Designing a minibinder for a putative thioesterase

The target is a putative thioesterase domain-containing protein from Chitinibacteraceae.

Target sequence: MPVSDFAARWTARLQTGFPVLAAMQVTLRGDASGWSLHAPFDPNRNDHATAFGGSLSTLATIAGWLYTNEAAGGVVAADRVDVVIQSGNAHFVAPLHADLVATVLPVGDADLAAFRRTLARRGRARLAVHVSVGDGTAEAVRFTGQYVAVRLPERD

Starting binder sequence: NEYTFEIPLEKAAATLAAIDAAAQAHLDSGGTVTESFERIDDDTLSFIVTFERGGEEVTFEFIFRRR

In silico complex, binder last:
């Protein structure tokens, strides 16, 4: 499959902006209408031949962060918004013995509209994002992150 | 059953590594693990881990604090 401009741009931004994600060899696959984050098993394994819990949590967290950034980008210019995670919850349901795949479950239209409206009006909005991490078929981790998007002050 | 520990923030990495090892062993045995975190304030992070198997749960809370 040819790499989309969306995937190439985000993969470069993640690896350049987050040295830990470069070490994990994180890539984005797909396009703006549907994407997932990927990391190879080998650099992300623990000493028991399973995927490292820290890598699973990190991949899930970044997936939700990226989704929130994309959601905010329709309201505030990308260089004028900052997204941080306030809290996270990871439910580990099975060990993973394969390459890591994080898939974001789309936020419902009403919740997304409310997020965008609040960000536009108040300069600050919260978004709950659900992420599934596994091998692309079987789930190993169910993650929910509470993200906060904040409009940055005007530059002079 | 719930247990709460206060841990100096400089020891958070070692504490989380130990939790990871316990979580891995628990998953290998057929149980499930839930981890959650919340930033309480600039100096305090709450981390909660729950180990579940067969309907029985044990929950540990770690309050990481800068001192």
């Amino acid at each position: 499959m040819p790499v989309s401009d969306f995937a190439a741009r985000w993969t470069a931004r993640l690896q350049t902006g987050f040295p830990v994600l470069a070490a994990m060899q994180v890539t984005l696959r797909g396009d703006a209408s549907g994407w997932s984050l990927h990391a190879p098993f080998d650099p992300n394994r623990n000493d028991h031949a399973t995927a490292f819990g820290g890598s699973l949590s990190t991949l899930a967290t970044i997936a939700g962060w990226l989704y929130t950034n994309e959601a905010a980008g329709g309201v505030v210019a990308a260089d004028r918004v900052d997204v941080v995670i306030q809290s996270g919850n990871a439910h580990f349901v099975a060990p993973l013995h394969a390459d890591l795949v994080a898939t974001v479950l789309p936020v419902g239209d009403a919740d997304l509209a409310a997020f965008r409206r609040t960000l536009a009006r108040r300069g600050r909005a919260r978004l709950a994002v659900h992420v599934s991490v596994g091998d692309g078929t079987a789930e190993a981790v169910r993650f929910t992150g509470q993200y906060v998007a904040v409009r940055l002050p005007e530059r002079d | 059953n719930e247990y709460t520990f206060e841990i100096p923030l400089e020891k958070a990495a070692a504490t989380l590594a130990a939790i990871d090892a316990a979580a891995q062993a628990h998953l290998d045995s057929g149980g499930t693990v839930t981890e959650s975190f919340e930033r309480i304030d600039d100096d305090t992070l709450s981390f909660i881990v729950t180990f579940e198997r067969g309907g029985e749960e044990v929950t540990f809370e770690f309050i990481f604090r800068r001192r």

All structures and binding changes described here are computational predictions, not experimental observations.

1. Problem: The starting binder is our baseline. On its second strand, Thr34 hydrogen-bonds to target His91, and Arg39 pairs backbones with target Gln86. Which is predicted to bind more tightly, the baseline or the Thr34Asp/Arg39Ile mutant? Solution: The mutant, which becomes the baseline. Asp34 bonds to target Asn89 as well as His91, binder Glu35 and Ser36 gain bonds to that asparagine, and Ile39 preserves the pairing. The richer polar network may help, though neither change is tested alone.

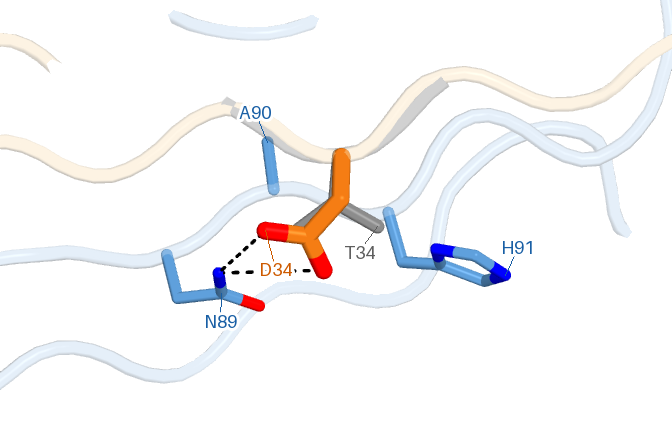
Thr34Asp beside target Asn89 and His91, with the old side chain gray, the new one orange and target residues blue. The close-ups each come from a single predicted structure, whose polar contacts are dashed; the discussion ignores those that don't recur across predictions.

2. Problem: On the binder's helix, Gln24 hydrogen-bonds to target Asn46 and Thr50, while Leu27 rests against target Phe92 and Pro95. Are Gln24Thr and Leu27Tyr tolerated? Solution: No, predicted affinity falls, and the baseline stays. Thr24 touches target His48 but loses glutamine's bonds, probably for lack of reach. Tyr27 bonds to the backbone of target Phe92 but leaves Pro95.

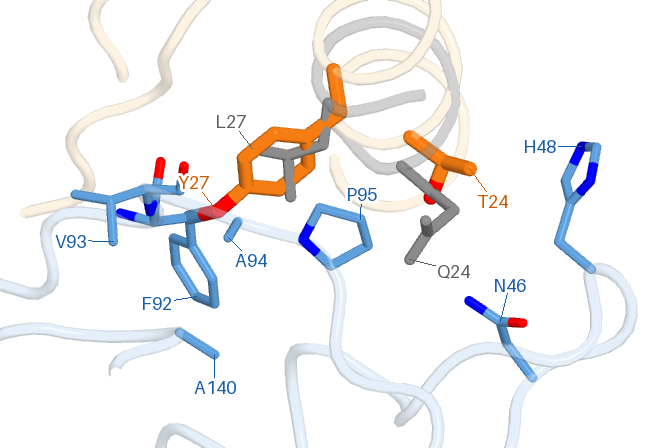
Gln24Thr and Leu27Tyr near target Asn46, His48, Phe92 and Pro95.

3. Problem: Helix residue Asp28 grazes target Thr50 and Pro95, and Ile39 pairs with target Gln86. If we make Asp28Val and Ile39Ser, do we lose affinity? Solution: No, predicted affinity is about the same, and the baseline stays. Val28 settles against target Pro95. Ser39 keeps the backbone pairing, which plausibly needs no particular side chain.

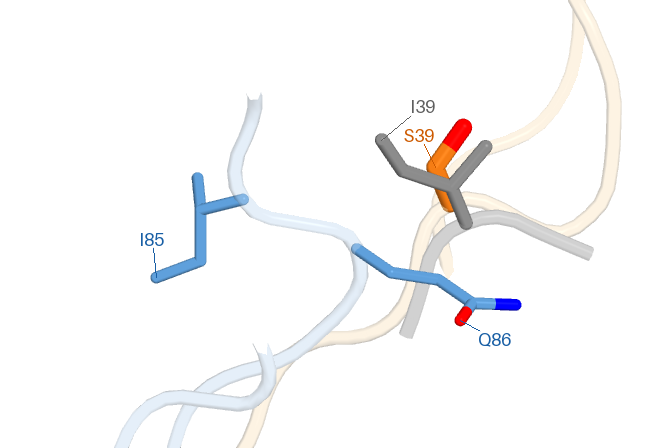
Ile39Ser beside target Ile85 and Gln86.

4. Problem: Helix residue Asp20 touches target Phe52. Strand residues Val33 and Phe37 pair with target Phe92 and Gly88 respectively, and Phe37 also covers target Ile85, Ser87 and Gly88. Would Asp20Met, Val33Tyr and Phe37Leu disrupt binding? Solution: Yes, modelled binding weakens, so they are dropped. Met20 shifts to target Gly53, Tyr33 keeps valine's contacts, and Leu37 retains only backbone pairing. Losing a flat ring over the target's glycine may contribute.

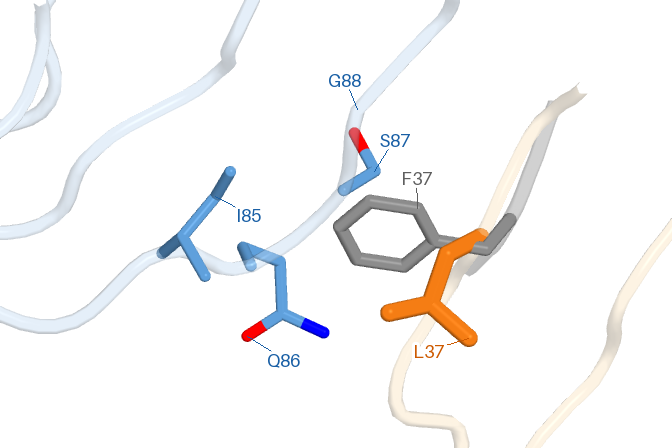
Phe37Leu opposite target Ile85, Ser87 and Gly88.

5. Problem: Binder Leu27 contacts target Phe92 and Pro95, and Phe37 lies across the target strand. Classify Leu27Trp/Phe37Lys as affinity-enhancing, affinity-reducing or neutral. Solution: Affinity-reducing in the model, so the baseline stands. Trp27 adds contacts with target Leu56 and Ala94, but Lys37 loses the ring's packing, and binder Gln24 releases target Thr50. These losses seem to outweigh the gains.

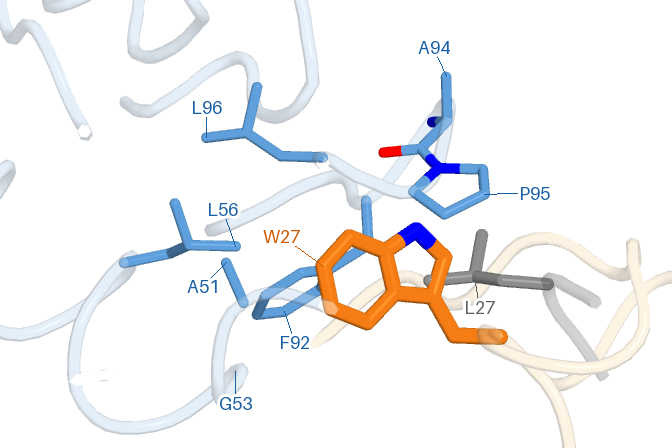
Leu27Trp among target Leu56, Phe92, Ala94 and Pro95.

6. Problem: Binder Asp28 skims target Thr50 and Pro95, while Asp34 bonds to target Asn89 and His91. Compare Asp28Leu/Asp34Thr with the baseline: which binds more tightly? Solution: Neither; they are predicted to be equivalent, and the baseline is retained. Leu28 nestles against target Thr50 and Pro95, while Thr34 gives up target Asn89. The effects may cancel, or both may be small.

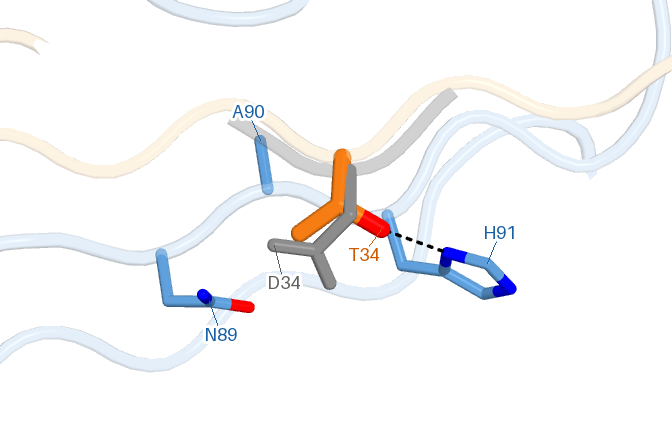
Asp34Thr beside target Asn89 and His91.

7. Problem: Binder Gln24 bonds to target Asn46 and Thr50, Thr32 brushes target residues 91 to 93, Ser36 bonds to target Asn89, and Phe37 covers target Gly88. Are Gln24Asp, Thr32Leu, Ser36Thr and Phe37Thr tolerated together? Solution: No, predicted affinity drops sharply, and the mutant is discarded. The model cannot place it reliably, so its contacts are unknown. Disturbing helix and strand together may remove too much support.

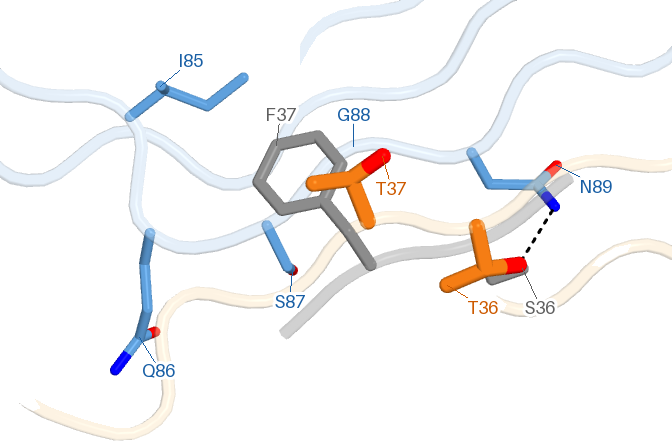
Ser36Thr and Phe37Thr with target Ile85 through Asn89.

8. Problem: Binder Gln24 bonds to target Asn46 and Thr50, and Thr32 makes only glancing contact. Val33 and Glu35 pair with the target strand and touch its Phe92. If we make Gln24Glu, Thr32Asn, Val33Leu and Glu35Val, do we lose affinity? Solution: Yes, computed affinity falls, and the baseline stays. Strand pairing survives and Asn32 remains peripheral, but Val35 loses a backbone bond to target Asn89. Glu24 loses target Thr50 and sits near target Asp47, where like charges may repel.

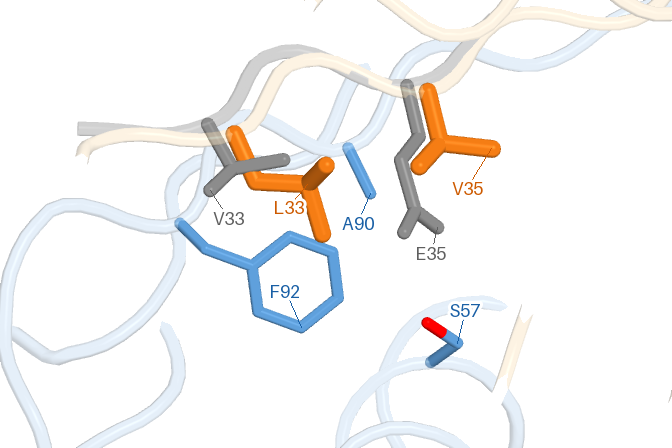
Val33Leu and Glu35Val near target Ser57, Ala90 and Phe92.

9. Problem: Ala18Glu, Ile19Val and Ser29Ala in the helix, and Asp41Ser in the second strand, replace binder residues with no lasting target contact. Would they disrupt binding? Solution: No, predicted binding looks undisturbed, though they are not carried forward. The new residues also stay clear of the target, which probably explains the result.

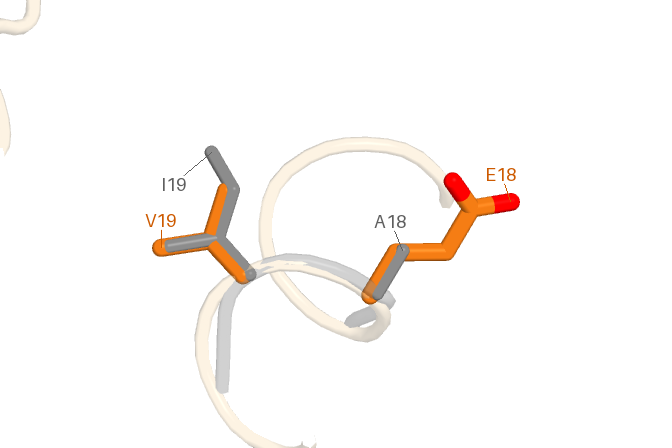
Ala18Glu and Ile19Val, with no target residue close enough to draw.

10. Problem: Binder Ile7, in the first strand, and helix residues Ala13 and Ala23 lack steady target contacts, while Asp28 grazes target Thr50 and Pro95. How should Ile7Val/Ala13Pro/Ala23Met/Asp28Leu be classified? Solution: As affinity-enhancing by prediction, and it becomes the baseline. Met23 reaches target Phe92, Leu28 meets target Thr50 and Pro95, and Val7 and Pro13 remain outside the interface. Extra nonpolar burial is a likely reason, but no change is isolated.

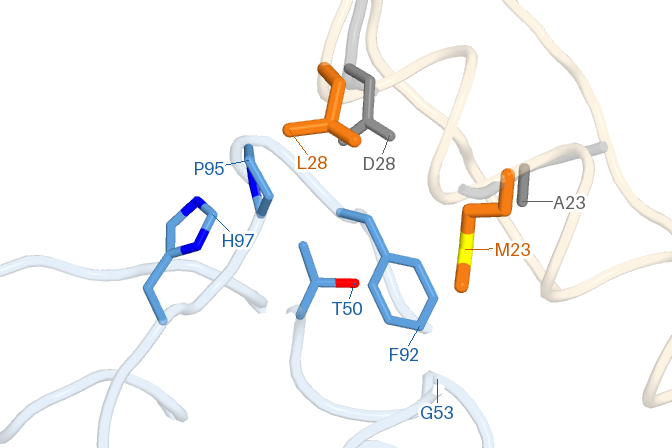
Ala23Met and Asp28Leu near target Thr50, Phe92 and Pro95.

11. Problem: Binder Asp20 touches target Phe52 and bonds to the backbone of target Gly53, while Ala21 brushes target His48. Which binds more tightly, Asp20Glu/Ala21Asp or the baseline? Solution: The mutant is predicted to, and it is adopted. Glu20 keeps the old contacts and adds a hydrogen bond to target Asn46, plausibly through its longer reach. Asp21 only skims target His48.

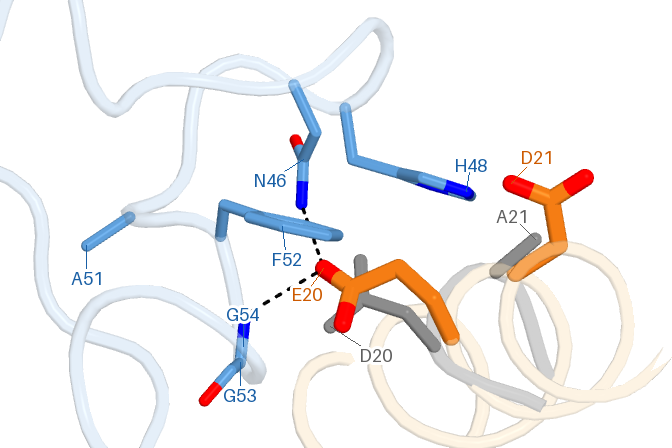
Asp20Glu and Ala21Asp near target Asn46, His48, Phe52 and Gly53.

12. Problem: Binder Asp21 grazes target His48, Thr32 now touches target Val93, and Glu35 and Ile39 pair with target Ala90 and Gln86. Are Asp21Leu, Thr32Phe, Glu35Met and Ile39Ser tolerated? Solution: No, much predicted affinity is lost, and the baseline stays. The altered strand residues keep their contacts, but Leu21 disengages, binder Gln24 trades target Thr50 and Ala51 for Asn46, and binder Leu27 leaves target Pro95. The helix may sit less well, though the contacts do not fully explain so large a loss.

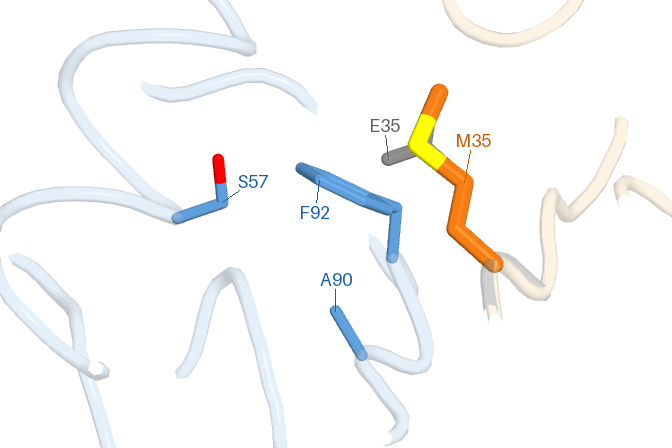
Glu35Met near target Ser57, Ala90 and Phe92.

13. Problem: Binder Glu20 engages target Asn46, Phe52 and Gly53, Ser36 bonds to target Asn89, and Glu38 touches target Ser87. Do Glu20Gly, Ser36Asn and Glu38Lys cost affinity? Solution: Yes, computed affinity falls steeply, and they are dropped. Asn36 and Lys38 keep the same partners, whereas Gly20 has none, making the missing glutamate the likeliest cause.

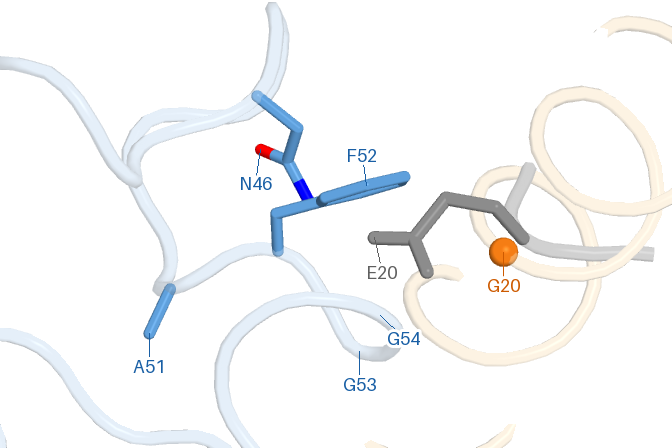
Glu20Gly beside target Asn46, Phe52 and Gly53.

14. Problem: Binder Glu20 bonds to target Asn46 and Gly53, Met23 touches target Phe92, Asp34 bonds to target Asn89, and Phe37 covers target Gly88. Would Glu20His, Met23Ile, Asp34Thr and Phe37Thr disrupt binding? Solution: Yes, predicted binding weakens, and the baseline holds. Ile23 still meets target Phe92, and Thr34 switches to target His91. His20 lies against target residues 52 to 54 without hydrogen bonds, and Thr37 keeps only backbone pairing. Those last losses probably matter most.

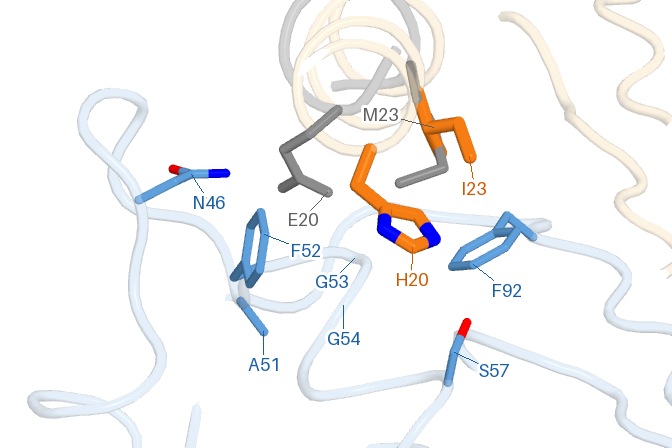
Glu20His and Met23Ile near target Phe52, Gly53, Gly54 and Phe92.

15. Problem: Binder Glu20 bonds to target Asn46 and Gly53, Asp21 skims target His48, and Leu27 contacts target Phe92 and Pro95. Classify Glu20Leu/Asp21Thr/Leu27Arg by its effect on affinity. Solution: Strongly affinity-reducing in the model, so it is set aside. Leu20 and Thr21 find no stable partner, Arg27 keeps only target Phe92, and binder Gln24 loses its bonds to target Thr50 and Ala51. The helix appears to lose its polar anchoring.

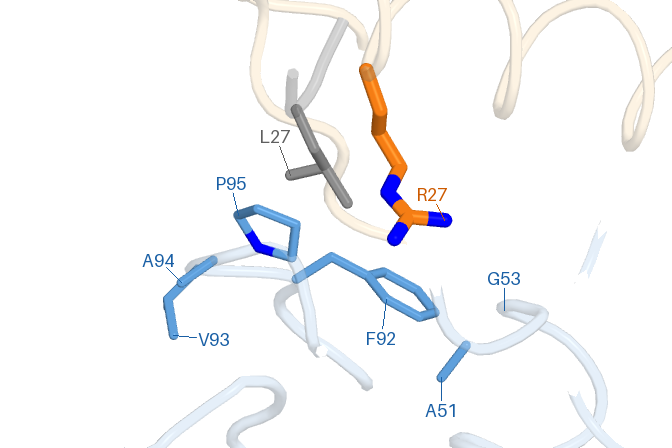
Leu27Arg near target Phe92, Ala94 and Pro95.

16. Problem: Binder Asp34 bonds to target Asn89, while His26 and Ser29 in the helix and Val58 in the fourth strand make no steady target contact. Which binds more tightly, His26Ala/Ser29Ala/Asp34Thr/Val58Glu or the baseline? Solution: Neither, by prediction, so the baseline remains. Thr34 bonds to target His91 instead, perhaps a fair exchange, and the other new residues stay off the interface.

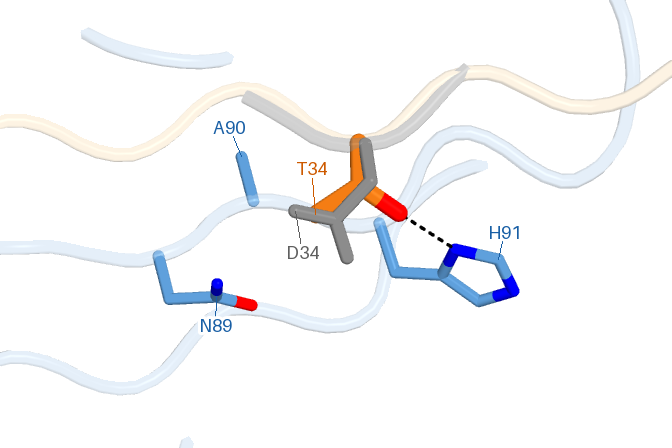
Asp34Thr opposite target Asn89, Ala90 and His91.

17. Problem: Binder Glu20 engages target Asn46, Phe52 and Gly53, and Ile39 pairs with target Gln86. Are Glu20Lys and Ile39Leu tolerated? Solution: No, expected affinity is far lower, and the baseline stays. Leu39 preserves the pairing, but Lys20 makes only faint contacts. Target Gly53 begins a helix, where exposed backbone NH groups likely suit a carboxylate better than a positive or neutral side chain.

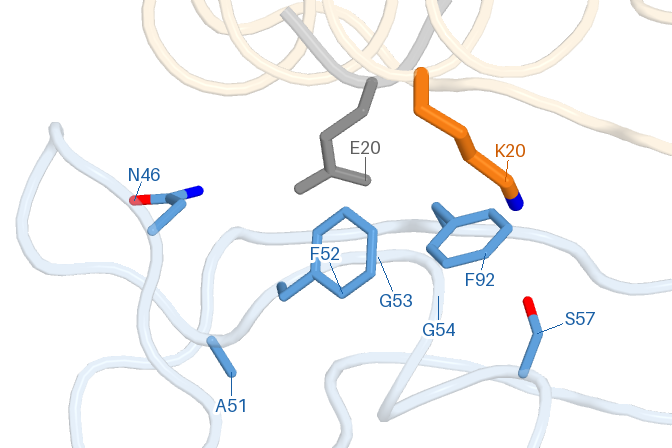
Glu20Lys near target Asn46, Gly53, Ser57 and Phe92.

18. Problem: On the binder's helix, Thr15 and Ala17 have no steady target partner, and Ala25 grazes target His48. If we make Thr15Val, Ala17Leu and Ala25Lys, do we lose affinity? Solution: No, the model predicts a gain, and the mutant becomes the baseline. Lys25 lies against target His48, Leu17 brushes target Phe52, and Val15 stays clear. The longer side chains may extend the interface, though their separate effects are unknown.

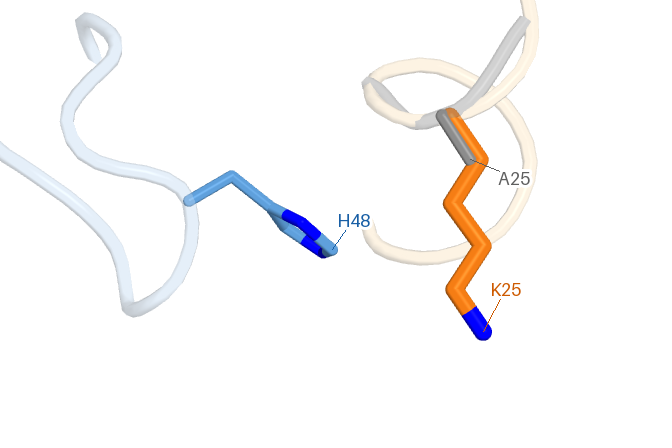
Ala25Lys beside target His48.

The best design carries the changes of mutants 1, 10, 11 and 18, and is predicted to bind far better than the start, with a confidently modelled interface.

Final binder sequence: NEYTFEVPLEKAPAVLLAIEDAMQKHLLSGGTVDESFEIIDDDTLSFIVTFERGGEEVTFEFIFRRR

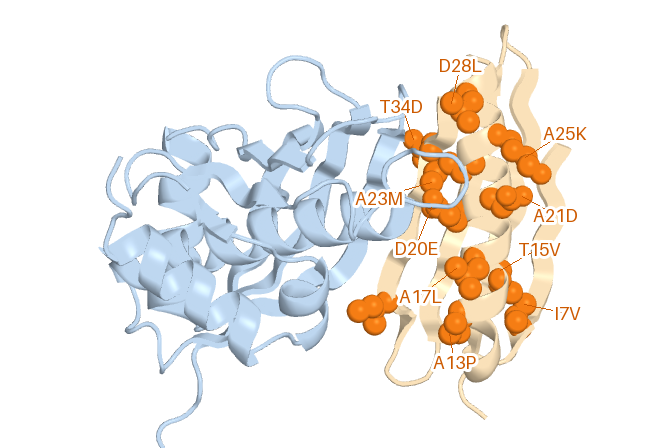
The final complex, with the target pale blue, the binder pale orange and side chains that differ from the start as orange spheres.

The predictions favor a binder strand whose positions 33, 35, 37 and 39 pair backbones with target Phe92, Ala90, Gly88 and Gln86. Position 37 appears to need its aromatic ring, since every mutant replacing it fares worse, though always alongside other changes. Small polar residues at 34 and 36 suit target Asn89 and His91, while position 39 looks more permissive. Val33 and Glu35 are safest kept, although their replacements are never isolated.

On the binder's helix, the predictions favor Glu20 for target Asn46 and the Gly53 backbone, and neutral Gln24 for target Thr50 and Ala51. Nonpolar Met23, Leu27 and Leu28 cover the patch around target Phe92 and Pro95. Asp21 hydrogen-bonds to target His48 in the final model, with Lys25 resting against the same ring. The predictions argue against removing or reversing the charge at 20, shortening or acidifying 24, and putting aromatic or charged residues at 27.